The binder covers a patch of the flagellar assembly factor FliW from Ruthenibacterium where strands bearing leucines and valines meet loops and helices. Alongside these hydrophobic side chains, the surface offers a tyrosine ring and charges of both signs. The binder is a nanobody of 114 residues, numbered sequentially along the chain, as is the target, with no antibody scheme applied. None of these designs has been made or assayed: structures and outcomes alike are computed.

The target sequence is: MKYQTRDFGEVEIEQERILQFAAPILGYEKYQSYTLLYDKEAGPGLVWLQSLEDKNVCFILIDPAVLPMEYKPMIPQEDAEILGEGELLCLPIASIPQDLKRATVNLRSPIVVNIQTRKAMQVVLPKEFPTRLPLFKEEEEC

The starting design is: QVQLVESGGGLVQAGGSLRLSCAASGSTSKYRITGWYRQAPGKQRELVAAIDLIGDIEYADSVKGRFTLSRDNAKNTVYLQMNSLKPEDTAVYYCNVEARRDYWGQGTQVTVSS

Predicted starting complex, target first:
């Protein structure tokens, strides 16, 4: 089915690629259907969580494999039960301002996806997880 | 450090089948194996099959319907089932990981005789 997006134009999304949010993203409670989009010209590890209900609602998620530390938070049992049986993938949300050097990632409130059921939700983790971890270090180029 | 190990290559007659596997040693979920590329002598390395974060698979048109990519997340292993092999499938096959595009395995040779 075809959908309009602000940043990717018109996209055709198969039903199997649709993520259904079993609990909404904070502040975006009326949106439940999303998909993941990828831009190969952007750096590795950036993933766009695009609303299929509003072309202007899109979040940038970070593949935890590109983080400088291991990011495998324990998901509360009740949240995991809502997502169903399957493998859970934790994708933290990035905040990317005009000055990319100031980009941060929120490790406390990741998007959690069950890759088998295609259900998703935002999960709130303990307060020890940072909400504004710098995404980019100062680069040294030789 | 992640090491990628490709296996399952060999010599096979046209119309035959092979199953390739790729595993990351010393790692489970840190680096996701994203799929397979191949390179024939004198040609550029090309995508064969890739799997994204949530398990959706892209195939090169030349292999679609003949090759099947699958992933065993518990073992962090990716497989490429190659059916109806043709001489033009002859190449060194490499696997790759999403977060470290400079990480390639050693490759496994696939040779398809006519």
């Amino acid at each position: 089915m075809k959908y309009q997006t602000r940043d990717f134009g018109e996209v055709e999304i198969e039903q199997e690629r649709i993520l259904q949010f079993a609990a909404p993203i904070l502040g975006y409670e009326k949106y439940q259907s999303y998909t993941l989009l990828y831009d190969k010209e952007a750096g590795p590890g950036l993933v766009w969580l695009q609303s299929l209900e509003d072309k202007n609602v899109c979040f940038i998620l970070i593949d935890p494999a590109v983080l400088p530390m291991e990011y495998k938070p324990m998901i509360p049992q009740e949240d995991a039960e809502i997502l169903g049986e399957g493998e859970l993938l934790c994708l933290p949300i990035a905040s990317i301002p005009q000055d990319l050097k100031r980009a941060t990632v929120n490790l406390r409130s990741p998007i959690v996806v069950n890759i088998q059921t295609r259900k998703a939700m935002q999960v709130v983790l303990p307060k020890e997880f940072p909400t504004r971890l710098p995404l980019f270090k100062e680069e040294e180029e030789c | 450090q992640v090491q990628l190990v490709e296996s399952g290559g060999g010599l096979v007659q046209a119309g035959g089948s092979l199953r390739l596997s790729c595993a990351a040693s010393g790692s489970t979920s840190k680096y996701r194996i994203t799929g397979w590329y191949r390179q024939a002598p004198g040609k550029q390395r090309e995508l064969v099959a890739a799997i994204d974060l949530i398990g959706d698979i892209e195939y090169a048109d030349s292999v679609k319907g003949r090759f099947t990519l699958s992933r065993d997340n518990a073992k962090n292993t990716v497989y490429l089932q190659m059916n109806s092999l043709k001489p033009e499938d002859t190449a060194v096959y490499y696997c790759n990981v999403e977060a470290r595009r400079d990480y390639w395995g050693q490759g496994t040779q696939v040779t398809v005789s006519s």

Round 1 changes I to L at position 54, in the binder's CDR2, and this variant is a stronger predicted binder than the starting design. Both residues rest against target L36 and R118 and make a backbone hydrogen bond to R118. With leucine the pose shifts: the contact with target I115 goes, binder L53 reaches target Y38, and binder D56 and A99 lose some packing. Moving the side-chain branch away from the backbone may let the loop settle more favorably. The edit is kept.

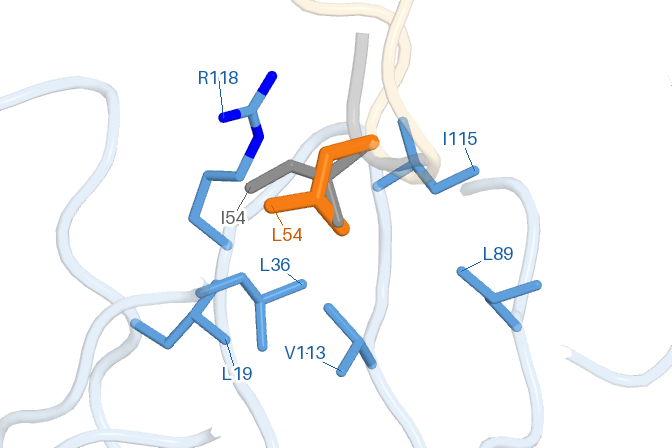
I to L at position 54, with the old side chain gray, the new one orange, and target residues including L36, I115 and R118 blue. Dashes in these pictures mark polar contacts in a single prediction; only those that persist from model to model count as bonds in the text.

Round 2 changes L to F at position 54, a form predicted to perform far worse than the best design so far. It has no reliable placement on the target. The space beside target L36 and R118 takes either branched aliphatic residue, but is probably ill shaped for a rigid ring.

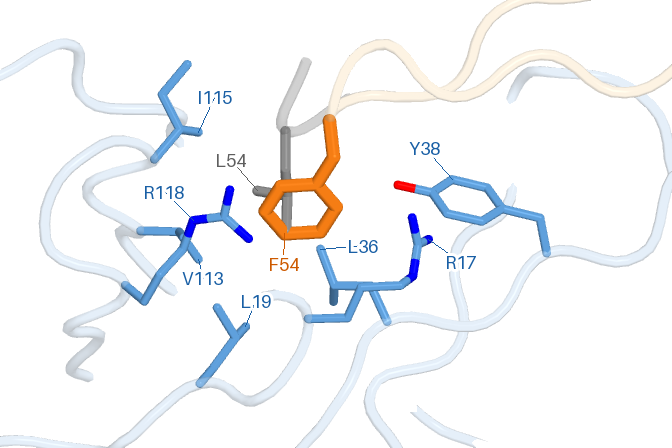
L to F at position 54, near target L19, L36 and R118.

Round 3 combines R to K at position 32, L to F at position 53 and E to W at position 98, and predicted binding falls sharply. Previously, binder R32 forms a salt bridge with target D63, while binder L53 lies against target Y38, V47 and D63. Replacing binder E98 removes a negative charge near that same aspartate, which might seem helpful, but no dependable complex emerges and the three effects cannot be separated.

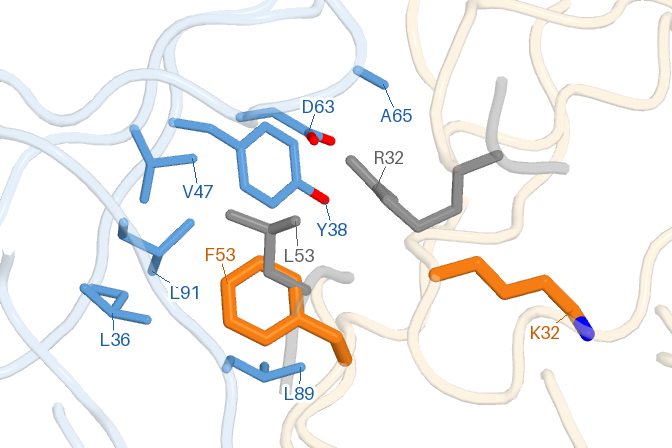
L to F at position 53 and R to K at position 32, with target Y38, V47 and D63.

Round 4 makes Y to W at position 31, R to H at position 32 and L to G at position 54, giving a much weaker predicted binder than the best design so far. Binder Y31 only grazes target A65, but the other two positions supply the bridge to target D63 and the packing on target L36 and R118. Histidine is mostly neutral and glycine has no side chain, so both interactions are plausibly lost, although the variant's pose is too uncertain to tell.

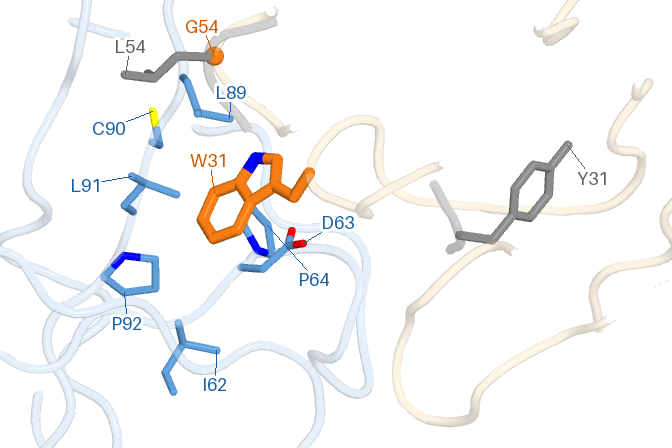
L to G at position 54 and Y to W at position 31, laid onto the earlier design's pose, with target D63, L89 and L91.

Round 5 brings R to L at position 32, E to Y at position 98 and R to G at position 100, and this form is expected to fare far worse against the target. Leucine cannot pair with the charge of target D63, and glycine cannot reproduce the packing of binder R100 on target V66 and P68. Either loss could contribute, but there is no trustworthy structure to consult.

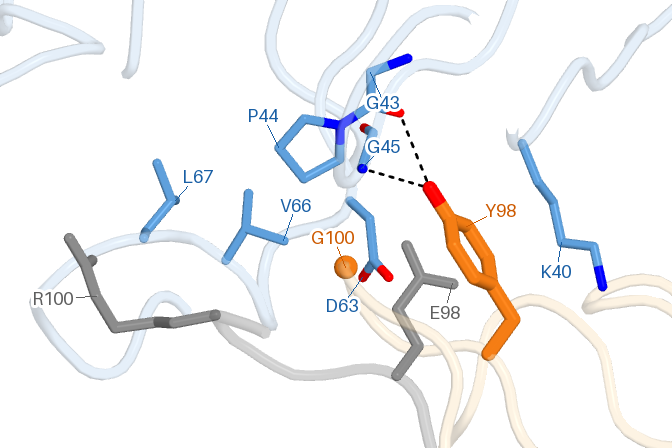
E to Y at position 98 and R to G at position 100, with target K40, D63 and V66.

Round 6 changes Y to N at position 31, in CDR1, and predicted binding goes up. The tyrosine merely brushes target A65, whereas the asparagine donates a hydrogen bond to target E87. A small amide with a definite partner seems worth more than a largely idle ring, even though binder L53 loses its contact with target V47. N31 joins L54 in the best design so far.

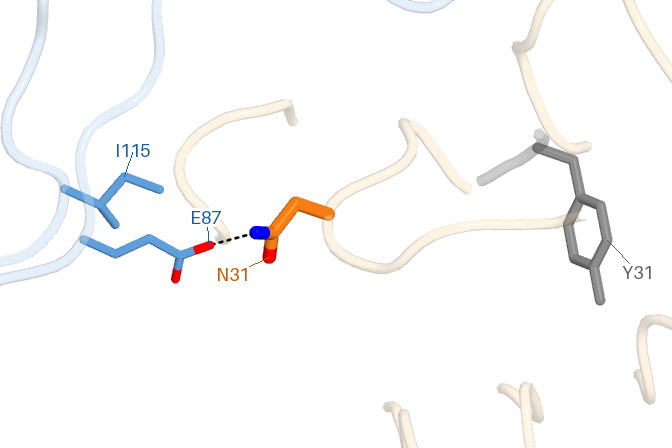
Y to N at position 31, the old binder laid onto the new pose, with target E87 and I115.

Round 7 applies I to P at position 33, E to D at position 58 and E to L at position 98, and the variant is computed to be a much weaker binder. In a shifted pose, binder D58 gains a salt bridge and binder I57 a backbone hydrogen bond, both to target R17. However, the proline gives up the isoleucine's packing on target Y38. Position 98 now touches that ring but forfeits its salt bridge to target K40, which also loses binder Y37 and N96 as partners. These losses appear to outweigh the gains.

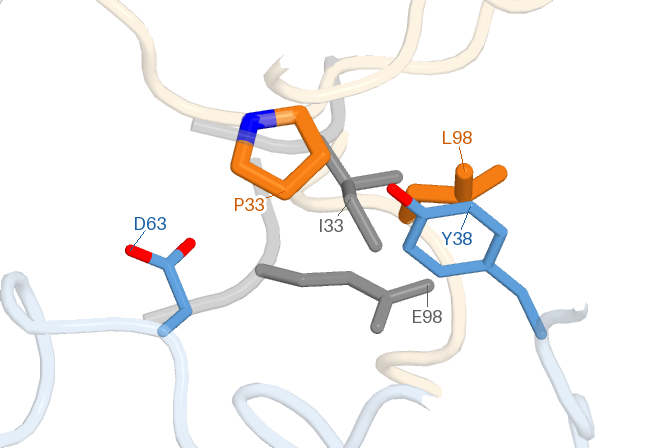
E to L at position 98 and I to P at position 33, the old binder laid onto the new pose, with target Y38 and D63.

Round 8 joins K to M at position 30, D to S at position 52 and L to A at position 53, and modelled binding drops steeply. Binder K30 scarcely reaches target E87, but binder D52 and L53 both press on target Y38, and the leucine also meets target D63. Shortening two neighbors probably strips support from the tyrosine, and no convincing pose remains.

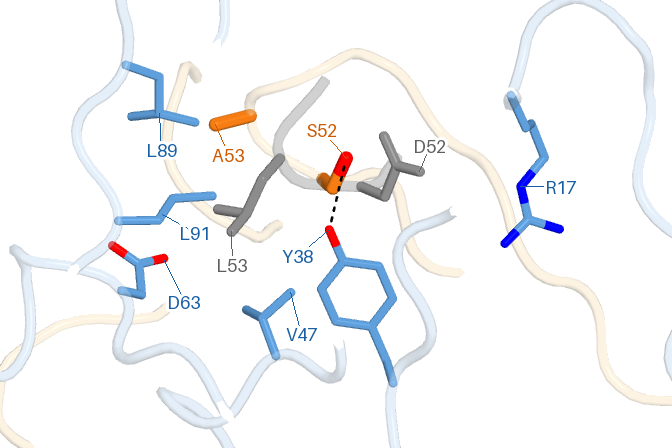
L to A at position 53 and D to S at position 52, with target R17, Y38 and D63.

Round 9 changes I to F at position 33, a form predicted to perform worse than the best design so far. Either side chain contacts target Y38, but with phenylalanine the backbone hydrogen bond between binder L53 and that tyrosine disappears. The added bulk may disturb the fit of the adjacent CDR2.

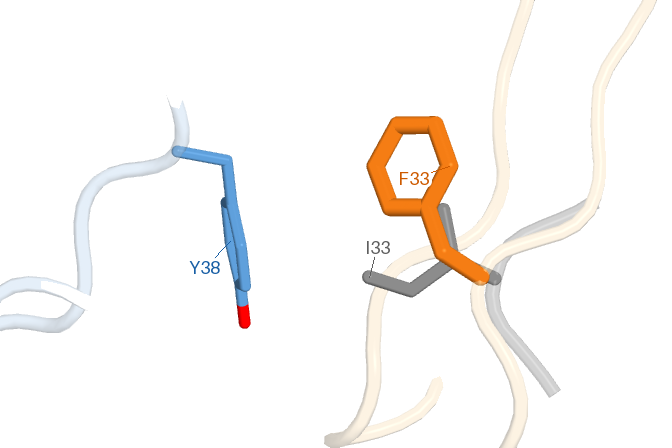
I to F at position 33, beside target Y38.

Round 10 makes L to A at position 53 alone, and predicted binding goes down by a wide margin. The leucine sits against target Y38 and D63, and without it the binder finds no settled position. Alanine could still make the backbone hydrogen bond to the tyrosine, so lost side-chain packing is the likelier cause. This edit is enough to produce a fall like that of round 8, though its companions there need not be harmless.

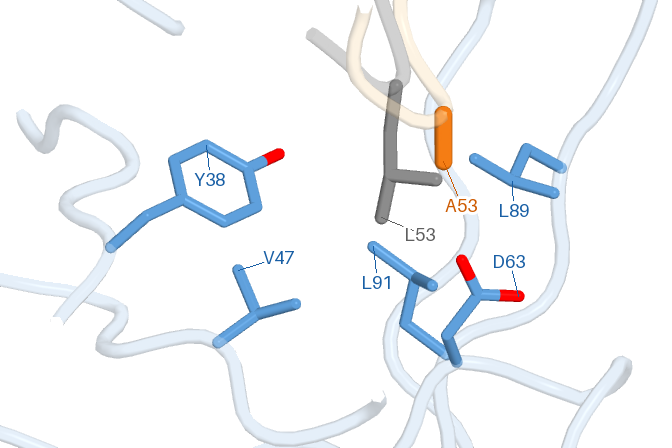
L to A at position 53, with target Y38, V47 and D63.

Round 11 changes D to E at position 52, giving a predicted binder roughly equivalent to the best design so far. The longer acid stays on target Y38 and reaches target R17 for a salt bridge. As the pose moves, binder K30 hydrogen bonds to the backbone of target A65 and L67, and binder L53 meets target L89. In exchange, binder N31, I33 and Y37 let go of target E87, Y38 and K40, respectively. The changes seem to cancel, and the edit is not kept.

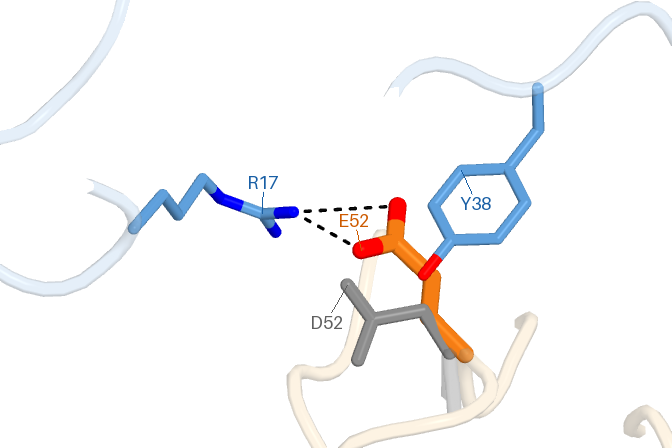
D to E at position 52, with target R17 and Y38.

Round 12 changes K to Q at position 30, and this form is expected to do worse against the target. The lysine makes only glancing contact with target E87. Glutamine instead lies against target A65 and E70, and the hydrogen bond from binder N31 to target E87 is lost. The positive charge may help hold CDR1 near that glutamate.

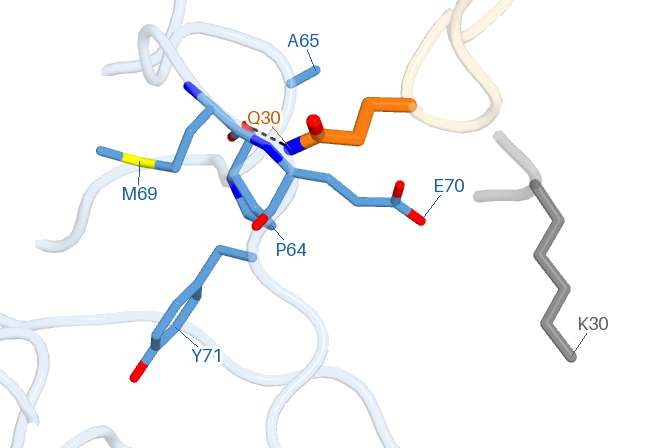
K to Q at position 30, the old binder laid onto the new pose, with target A65 and E70.

Round 13 combines N to H at position 31, L to F at position 53 and L to I at position 54, and computed binding falls heavily. The edits alter the partners of target E87, Y38 and L36 at once, and the variant cannot be placed with confidence. Since the starting design accommodates I54, suspicion leans toward the other two edits, but neither is tested alone.

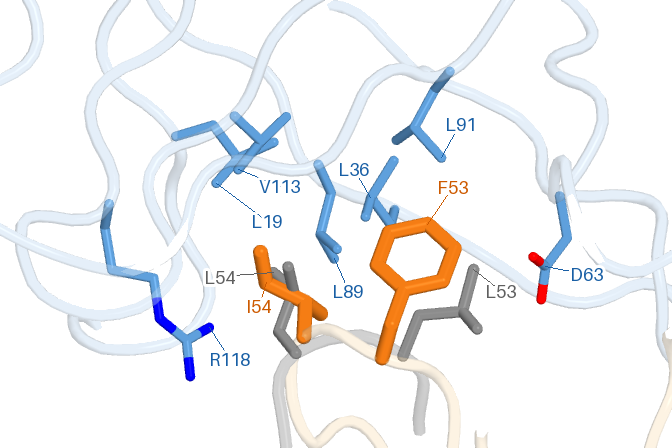
L to I at position 54 and L to F at position 53, with target L36, D63 and R118.

Round 14 changes I to D at position 33, and the variant is a far weaker predicted binder than the best design so far. A short, charged group replaces the hydrophobic contact with target Y38, leaving no credible pose. Shielding a carboxylate from water is costly, and together with round 9 this suggests that the position suits a nonpolar side chain of moderate size.

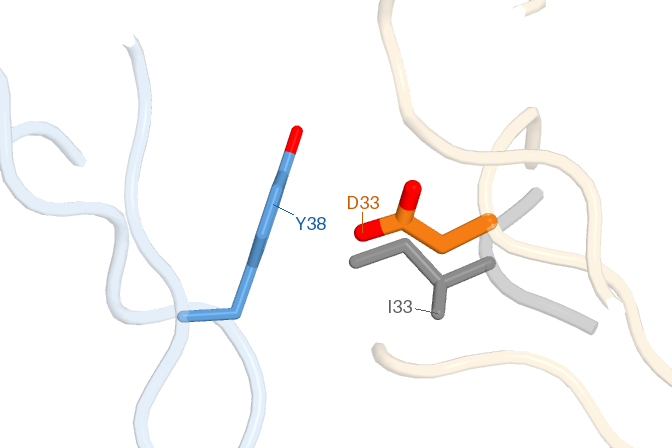
I to D at position 33, beside target Y38.

Round 15 changes D to E at position 102, in CDR3, and predicted binding goes down. Both acids form a salt bridge with target K40, yet binder L53 loses its backbone hydrogen bond to target Y38. The extra methylene may nudge the binder out of register, though the local contacts do not show how.

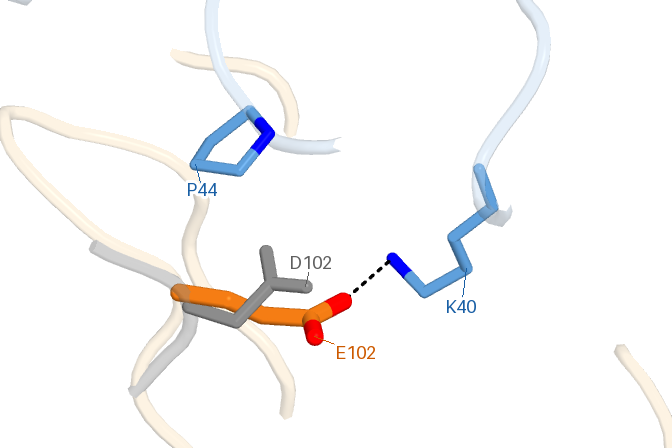
D to E at position 102, with target K40 and P44.

Round 16 applies S to L at position 29, E to D at position 58 and A to D at position 99, giving a much stronger predicted binder than the best design so far. Binder E58 has no lasting partner, whereas D58 forms a salt bridge with target R17, and binder I57 adds a backbone hydrogen bond to the same arginine. Position 29 makes no stable contact in either form, and position 99 only skims the target around P44 and V66. The R17 contacts, also seen with D58 in round 7, are the most visible explanation, but no variant isolates that edit. All three are carried forward.

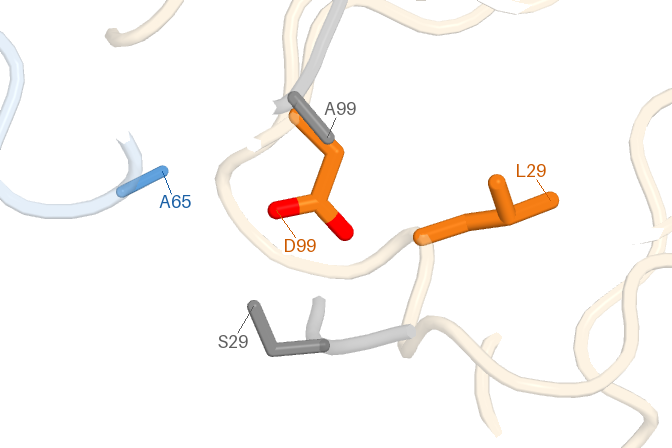
A to D at position 99 and S to L at position 29, with target A65.

Round 17 brings R to K at position 32, L to I at position 53 and D to I at position 102, a form modelled to perform far worse than the best design so far. Hydrophobic contact spreads, with binder I53 against target L36, V47, L89 and L91. However, position 53 leaves target Y38, positions 32 and 102 lose their salt bridges to target D63 and K40, and binder Y37 and N96 also release that lysine. The extra nonpolar packing apparently cannot repay these losses.

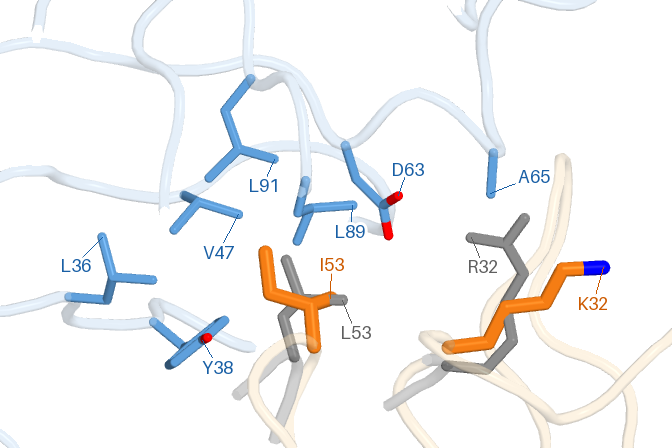
L to I at position 53 and R to K at position 32, with target L36, Y38, D63 and A65.

Round 18 makes L to W at position 53, L to I at position 54 and R to G at position 100, and predicted binding drops sharply. The tryptophan spans target L36, Y38, V47 and L89 and hydrogen bonds to target D63, the isoleucine adds target I115, and position 100 stays marginal. Binder D56 gains a salt bridge to target R17, but the backbone hydrogen bonds from binder positions 53 and 57 to target Y38 and R17 vanish. A displaced CDR2 is plausible, although the contacts do not fully explain so large a fall.

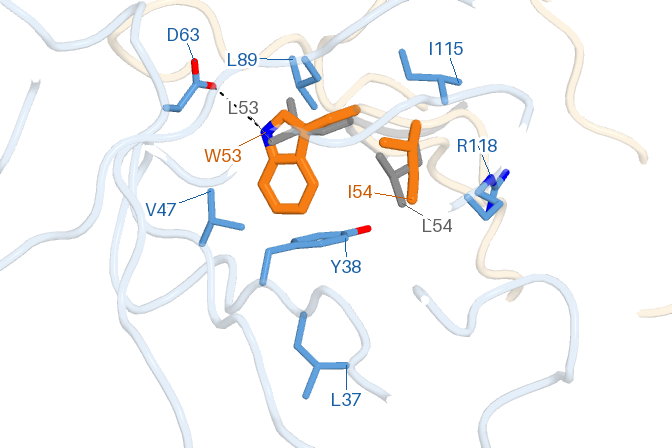
L to W at position 53 and L to I at position 54, with target Y38, D63, I115 and R118.

The best design overall is that of round 16, predicted to bind far better than the start. It carries S to L at position 29, Y to N at position 31, I to L at position 54, E to D at position 58 and A to D at position 99, and its interface is modelled with confidence.

Its sequence is: QVQLVESGGGLVQAGGSLRLSCAASGSTLKNRITGWYRQAPGKQRELVAAIDLLGDIDYADSVKGRFTLSRDNAKNTVYLQMNSLKPEDTAVYYCNVEDRRDYWGQGTQVTVSS

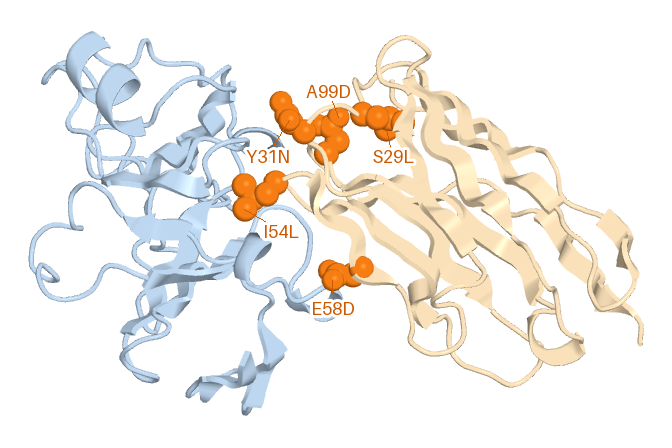
The whole final complex, with the target pale blue, the binder pale orange and the side chains that differ from the start as orange spheres.

Against this face of FliW, the predictions favor medium-sized aliphatic side chains supported by well-matched polar ones. Binder I33 and L53, helped by D52, hold target Y38, while binder L54 fits against target L36 and R118. In CDR1, the favored residues are a positive K30 and a small hydrogen-bonding N31 for target E87, with R32 facing target D63. The target's basic residues are met by acids: binder D56 pairs with target R118, binder D58 with target R17, and binder E98 and D102 with target K40, which framework residues Y37, N96 and W104 of the binder also surround.

The predictions disfavor phenylalanine at binder positions 33 and 54, aspartate at 33, alanine at 53, glutamine at 30 and a longer acid at 102. Aromatic residues at 53 and replacements of binder R32 or E98 also fare badly, though only ever tried alongside other edits. Above all, the models favor keeping the salt bridges and the backbone hydrogen bonds of CDR2 over trading them for more hydrophobic contact.